Editing a minibinder against a Paramecium Par3/HAL N-terminal domain-containing protein

The starting design is a 64-residue minibinder that rests its second and third helices, and the loop between them, against a Par3/HAL N-terminal domain-containing protein from Paramecium. All structures and binding outcomes here come from computation, not measurement.

Target, possibly one domain of the protein: MKIEVHIKDKQFAINCGDGLQKVKWLGDVAIFRHSHFYSQINSTTKGIKLENGEMVDLNAIISSTLAENTHVWVVLKEDLEAMGMDAKQQQQQHKRPITAVSRRK

Starting binder: SELTFESPEEAAKTFEEKVKKKSGPSEKIIEKAKEIMEEGKKTTSVEEMSEIVKDILKILGLLP

Predicted complex (target, then binder):
Amino acid sequence: MKIEVHIKDKQFAINCGDGLQKVKWLGDVAIFRHSHFYSQINSTTKGIKLENGEMVDLNAIISSTLAENTHVWVVLKEDLEAMGMDAKQQQQQHKRPITAVSRRK
Amino acid sequence: SELTFESPEEAAKTFEEKVKKKSGPSEKIIEKAKEIMEEGKKTTSVEEMSEIVKDILKILGLLP
Repeated sequence: MKIEVHIKDKQFAINCGDGLQKVKWLGDVAIFRHSHFYSQINSTTKGIKLENGEMVDLNAIISSTLAENTHVWVVLKEDLEAMGMDAKQQQQQHKRPITAVSRRK
Repeated sequence: SELTFESPEEAAKTFEEKVKKKSGPSEKIIEKAKEIMEEGKKTTSVEEMSEIVKDILKILGLLP
């Protein structure tokens, strides 16, 4: 089975065979393939996302959780930091959610 | 002259032997690479495994 793995601005079709590897393996392979630059210390898969943004369990078995030709996105340490900045902006936007709730009709 | 293998297990074994004598600052890269090879040798195709080994050995300076 093949999985389409996105990392940064690149995409790799990774042939998993029977897909008995852990999901984390997809990201780790993609990191080494992207460039030698990402093979530095602390270059590791922090997560794997589906197109809908859902995080996949890194310890799940590929064939049990992903379909053939599924697209996934590698989440790196730097991506987590950017998500943290976005979370802060969302948190400020949610400071006044009461206005919508108090209109019970 | 081309690095080829008959099985994913052979690819993993060959990688470990090539890095056994390697010492120095590459230890974390080698450890991660060993994790990839161990996980991959279960069901990864021999073609995919061979490409992974080549990529890792180039990073380590063991291939041009």

Binder I29, I36, I52, I56 and I59 cover a hydrophobic surface around target W25, V29 and F32. Binder E48 and D55 form salt bridges with target R33, while the binder's loop residues T43 and T44 hydrogen-bond to target Q21. Each round edits the parent sequence, meaning the best binder so far, and is compared with it.

1. What does E39S/E51Q do? Result: Predicted affinity increases, and both edits are kept. On helix 3, Q51 rests against target R33, which E51 only grazed. On helix 2, S39 gives up glutamate's hydrogen bond to the target K22 backbone and most of its packing. The gain may therefore come from Q51, but neither edit is tested alone.

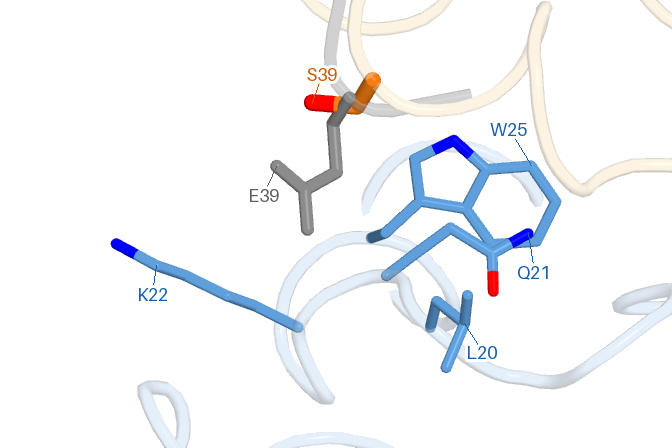
E39S beside target L20, Q21, K22 and W25, with the old side chain gray, the new one orange and target residues blue. Only one of the repeated predictions is pictured each time, with dashes for its possible hydrogen bonds; the description keeps to bonds found in a majority of the models.

2. How does K32E, on helix 2, fare? Result: It is predicted to diminish binding sharply and is dropped. Binder K32 lies against target D28 and F32 and forms a salt bridge with D28. The variant cannot be placed reliably, plausibly because glutamate turns that attraction into repulsion.

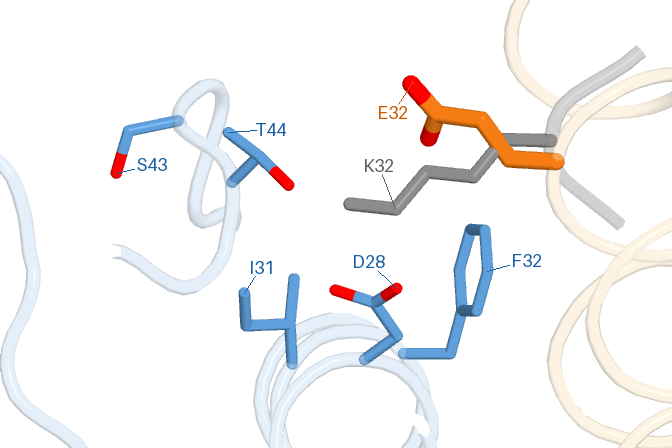
K32E, overlaid on the parent's pose, near target D28 and F32.

3. What follows from I36V? Result: The variant is predicted to bind more tightly and becomes the parent sequence. Valine, one carbon smaller, keeps the backbone hydrogen bond to target W25 and the packing against target W25 and F32. It no longer reaches target D28, and binder I29 comes off target F32. The contacts do not explain the gain, though a compact hydrophobic residue may fit more comfortably here.

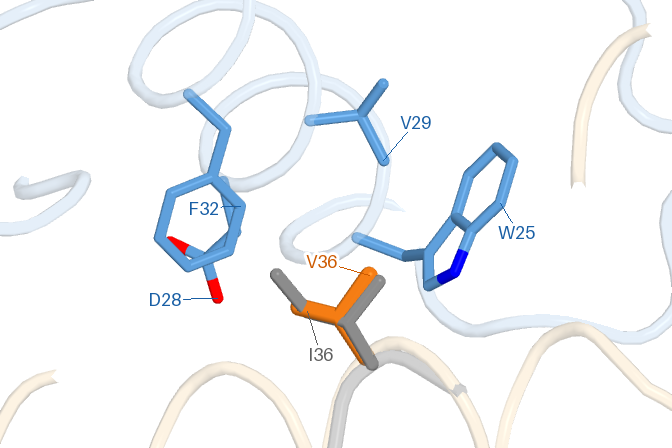
I36V among target W25, D28, V29 and F32.

4. What happens with A33M/T43R? Result: Predicted affinity decreases steeply, so the parent sequence stands. Binder A33 sits against target F32, and binder T43 hydrogen-bonds to the target backbone at C16, D18 and G19. No dependable pose emerges for the variant; either longer side chain could crowd a close fit.

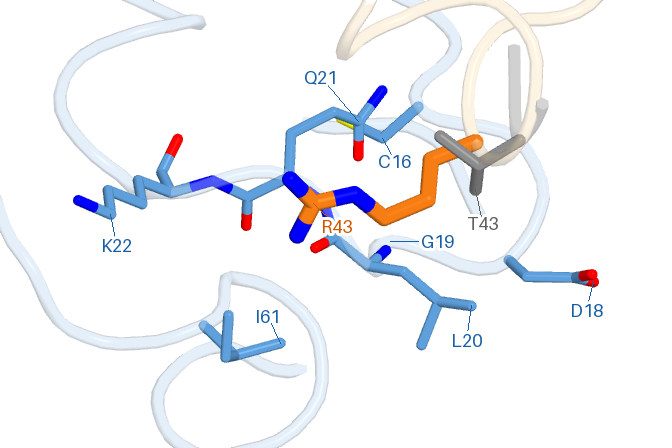
T43R, overlaid on the parent's pose, beside target C16 and D18 to K22.

5. How does P25K/K28F/K32M/S39E compare? Result: It is predicted to boost binding, and all four edits carry forward. Binder F28 reaches target N42 and S43, where lysine had no lasting contact. Binder M32 gives up the salt bridge but stays against target D28 and F32 and adds target I31 and T44, a largely nonpolar setting that should suit methionine. Binder E39 regains its packing on target Q21, K22 and W25 and its bond to the K22 backbone. Binder position 25 stays off the interface. No single edit can be credited.

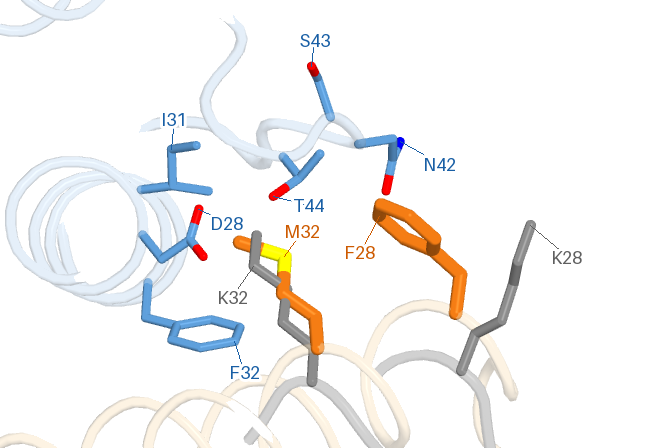
K32M and K28F with target D28, I31, F32, N42, S43 and T44.

6. What comes of T43S/S45T in the binder's loop? Result: Predicted affinity increases, and the pair joins the parent sequence. Before the edit, binder T43 only leans on target D18 and L20. Serine keeps those contacts and hydrogen-bonds to target Q21 and the target backbone at C16, G19 and L20. Binder position 45 just brushes target N15 and G17 either way. Losing a methyl group may let residue 43 settle into the target loop, though the edits are not separated.

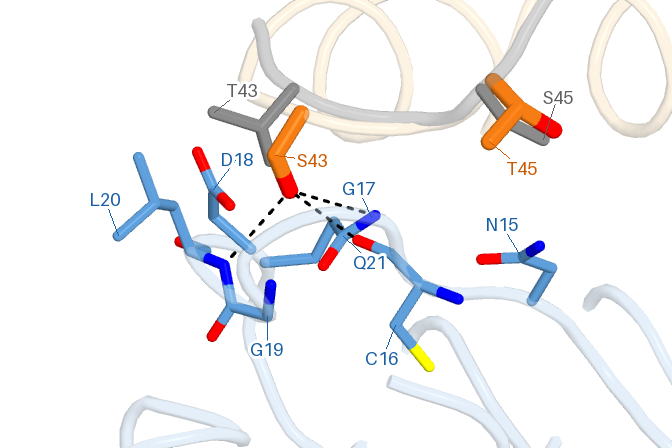
T43S and S45T along target N15 to Q21.

7. What is the effect of A33Q/I59M? Result: The design is predicted to bind far more weakly and is set aside. Binder A33 and I59 both touch target F32, and I59 also meets target S35. With no reliable pose for the variant, crowding around that aromatic ring is only a guess.

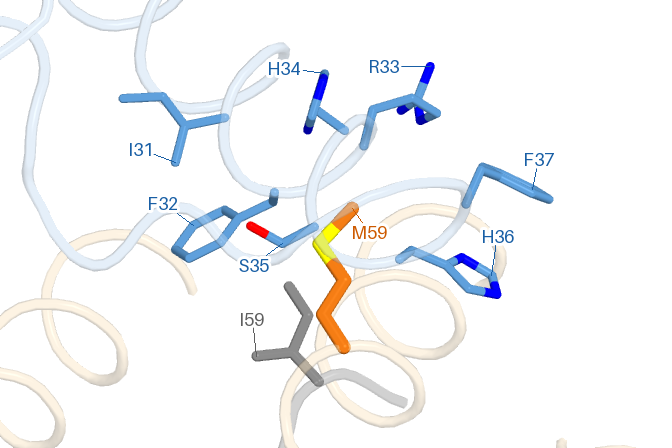
I59M, overlaid on the parent's pose, near target F32, S35 and H36.

8. How does V36S/S43V turn out? Result: Predicted affinity decreases greatly, and neither edit stays. Binder S36 still touches target F32 but loses target W25 and D28. Binder V43 lies against target L20 and Q21 with none of serine's hydrogen bonds. Both edits may hurt, one by removing nonpolar surface and the other by removing a hydroxyl.

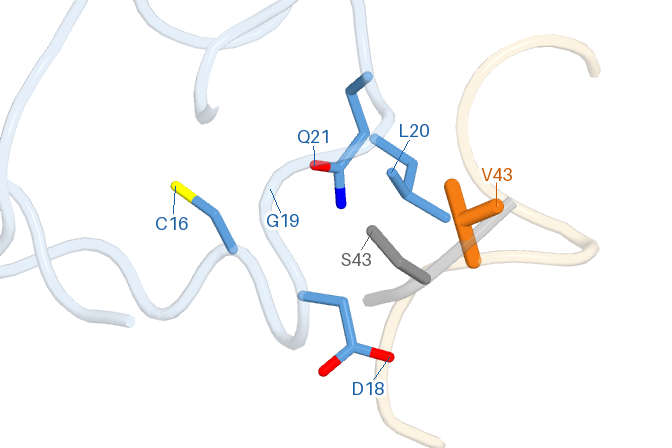
S43V beside target C16, D18, G19, L20 and Q21.

9. What does F28N/E39D change? Result: It is predicted to diminish binding and is not kept. Binder N28 loses the ring's contacts with target S43 and T44. The shorter binder D39 still hydrogen-bonds to the target K22 backbone but no longer packs against that residue. Either loss could contribute.

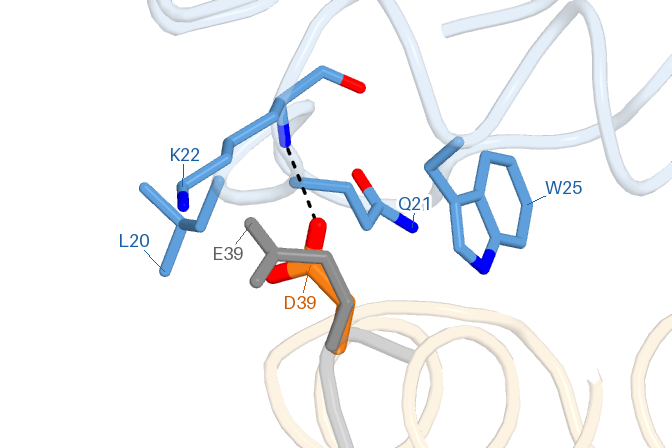
E39D with target L20, Q21, K22 and W25.

10. What about A33F/E39L? Result: This variant is predicted to bind much more weakly and is discarded. Binder F33 meets target F32, as alanine did, gaining no new partner for its bulk. Binder L39 still covers target K22 and W25, but loses target Q21 and cannot form the hydrogen bond to the K22 backbone. The cost may lie in the added bulk, the missing bond or both.

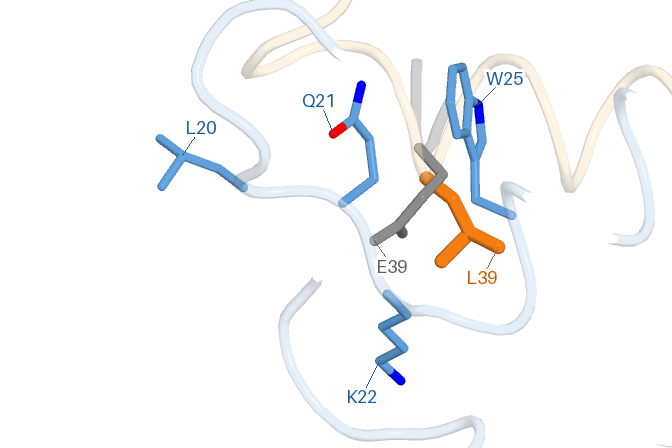
E39L with target L20, Q21, K22 and W25.

11. Where does F28K/I29V lead? Result: Predicted affinity decreases, leaving the parent sequence in place. Binder K28 finds no lasting partner where the ring met target S43 and T44. Binder V29 picks up target I41, but hydrogen bonds from binder T44 to target Q21 and from binder D55 to target H36 disappear. The losses apparently outweigh the new packing.

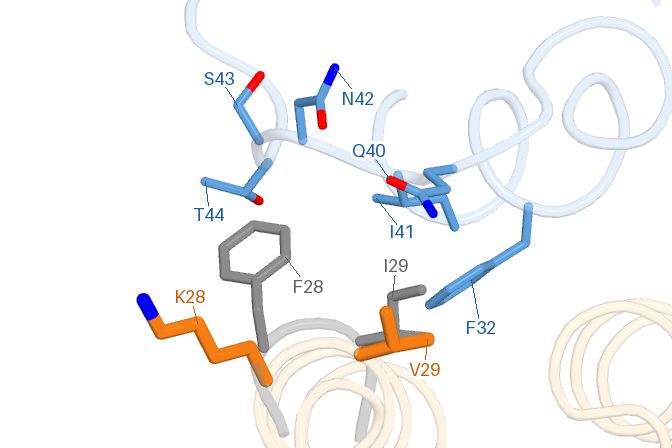
F28K and I29V near target F32 and Q40 to T44.

12. How does I56W/I59H, on helix 3, fare? Result: It is predicted to diminish binding greatly and is dropped. Both new rings touch target F32, and binder H59 trades target S35 for H36. Farther off, binder V36 loses its packing on target W25, and binder E48 loses target I14 and its bond to the target N15 backbone. Bulk here may disturb the fit elsewhere.

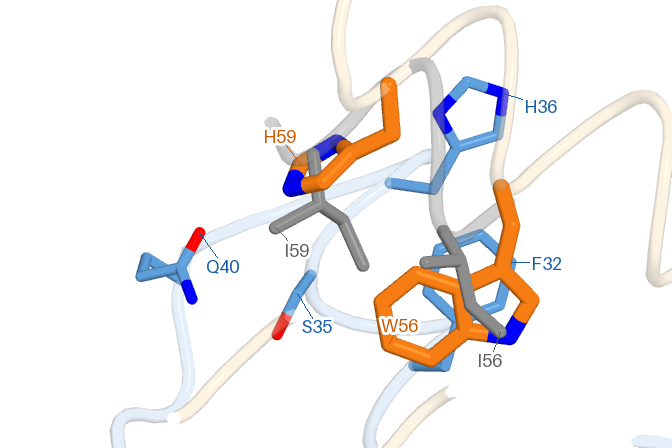
I59H and I56W with target F32, S35, H36 and Q40.

13. What does F28S/E39D do? Result: The binder is predicted to bind more weakly, and the edits are left behind. As in round 9, a small polar residue at binder position 28 leaves target S43 and T44, while binder D39 stops packing against target K22. Since both rounds include E39D, they cannot show which position matters more.

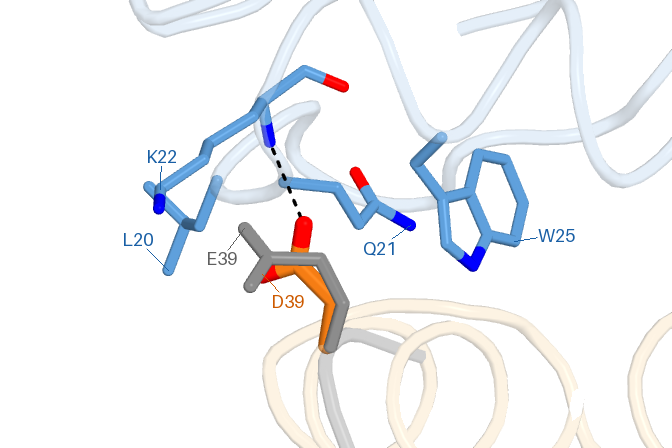
E39D beside target L20, Q21, K22 and W25.

14. What follows from F28T/E48Y? Result: Predicted affinity decreases sharply, and the parent sequence stays. Binder T28 only skims target I41. Binder Y48 loses glutamate's salt bridge with target R33 and its bond to the target N15 backbone, instead lying along target N15 to G17 and W25 and hydrogen-bonding to target Q21. The binder shifts, and its V36 leaves target F32, suggesting that the glutamate helps set the pose.

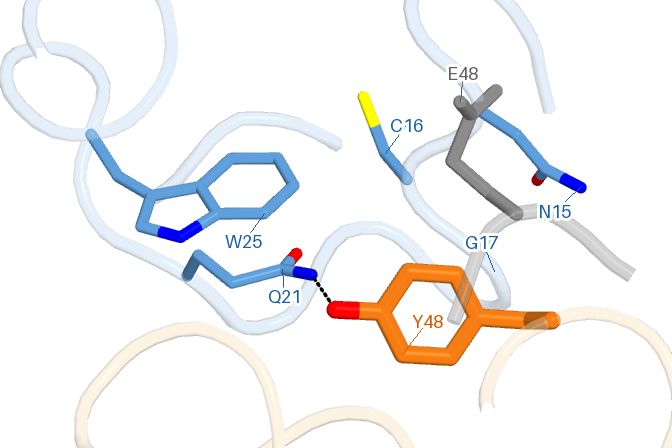
E48Y near target N15, C16, G17, Q21 and W25, with the parent overlaid on the variant's pose.

15. How does G40L/S43L/I56Y/K58N compare? Result: It is predicted to bind far more weakly and is not adopted. In the parent sequence, G40 grazes target Q21 and W25, S43 bonds into the target loop, I56 meets target F32 and K58 meets target H36. The variant has no trustworthy pose. Added bulk and the lost serine hydroxyl are plausible causes.

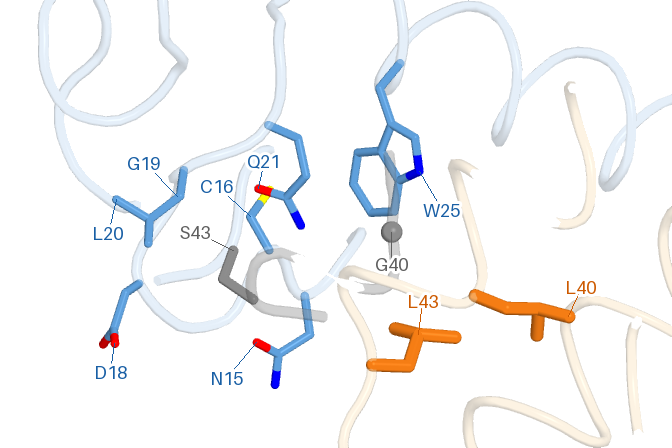
S43L and G40L, overlaid on the parent's pose, near target C16, L20, Q21 and W25.

16. What happens with I29Y/E39I/K58N/I59Q? Result: A large decrease in predicted affinity rules out the set. The edits replace binder E39, which bonds to the target K22 backbone, and binder K58 and I59, which together cover target F32, S35 and H36. Binder I29 makes only glancing contacts. The variant's placement is too uncertain to reveal a cause.

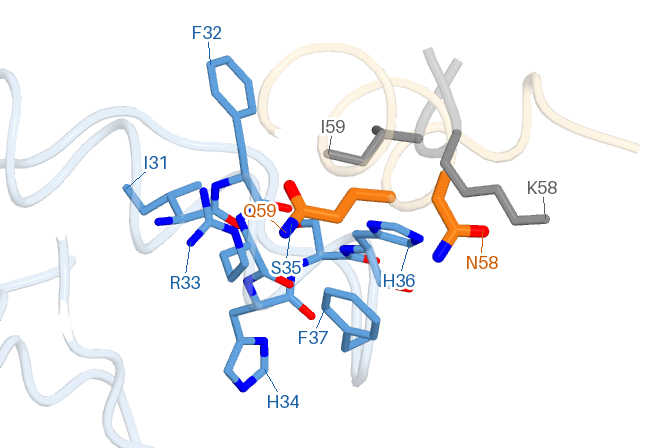
I59Q and K58N, overlaid on the parent's pose, along target I31 to F37.

17. What is the effect of V36F/K42Y? Result: The pair is predicted to diminish binding severely and is discarded. Binder V36 nestles among target W25, D28 and F32, and binder K42 leans on target L20. No convincing pose is found. Phenylalanine may overfill the valine's space, though the tyrosine could also contribute.

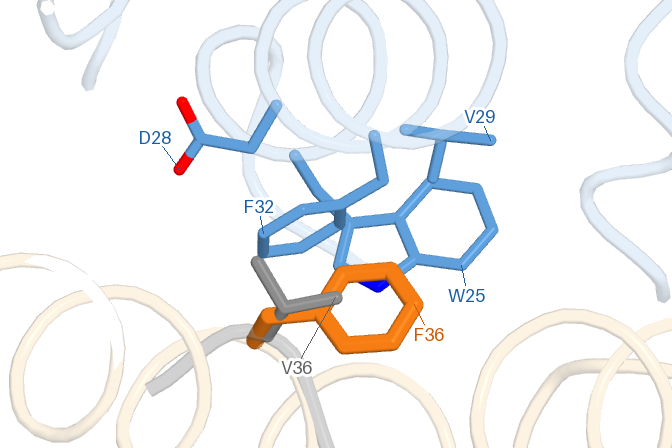
V36F, overlaid on the parent's pose, among target W25, D28, V29 and F32.

18. What does F28K do alone? Result: Predicted affinity decreases, so phenylalanine stays. Contact with target S43 and T44 vanishes, as do the same hydrogen bonds lost in round 11. This isolates binder position 28 and suggests that a broad ring holds this target loop better than a flexible, charged chain.

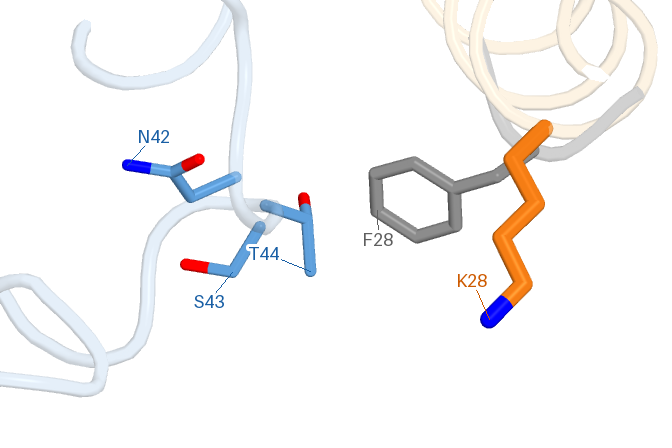
F28K beside target N42, S43 and T44.

19. How does F28L/I29Q/E35N/E48D turn out? Result: It is predicted to bind much more weakly and is dropped. Binder L28 keeps target S43 but not T44, while binder positions 29 and 35 have little contact before or after. Binder D48 still touches target N15 but loses the backbone bond there, the packing on target I14 and the salt bridge with target R33. Aspartate may be too short to span these partners, though its effect is not isolated.

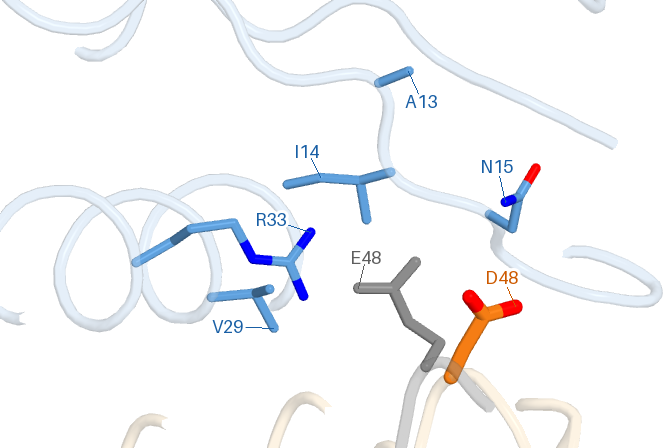
E48D with target A13, I14, N15, V29 and R33.

The best design comes from round 6 and is predicted to bind far more tightly than the start. It carries P25K/K28F/K32M/I36V/T43S/S45T/E51Q, with binder E39 restored.

Final binder: SELTFESPEEAAKTFEEKVKKKSGKSEFIIEMAKEVMEEGKKSTTVEEMSQIVKDILKILGLLP

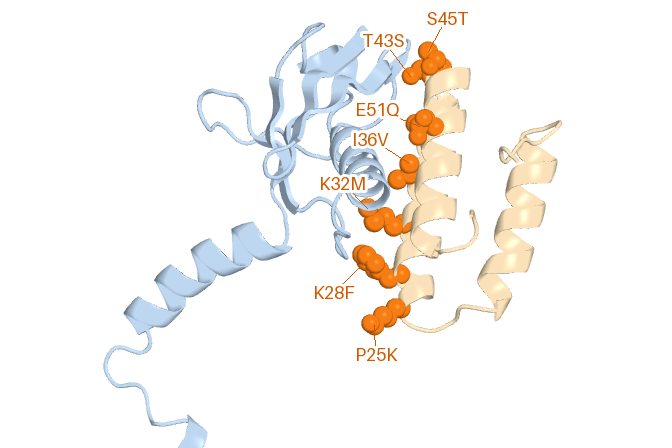
The final complex, with the target pale blue, the binder pale orange and side chains that differ from the start as orange spheres.

The predictions favor a binder that covers target W25, V29 and F32 with modestly sized hydrophobic side chains: M32, A33, V36, I52, I56 and I59. An aromatic ring at binder position 28 extends this cover to target S43 and T44. Polar anchors surround it. Binder S43 offers a small hydroxyl to the target backbone at C16, G19 and L20, binder T44 bonds to target Q21, and binder E39 reaches the target K22 backbone. Binder E48 and D55 pair with target R33, with binder Q51 alongside.

The predictions disfavor glutamate at binder position 32, facing target D28, and lysine at binder position 28. Combined edits also argue, less directly, against bulky residues at binder positions 33, 36, 40 and 56, against losing the hydroxyl at 43, and against replacing binder E48 or I59.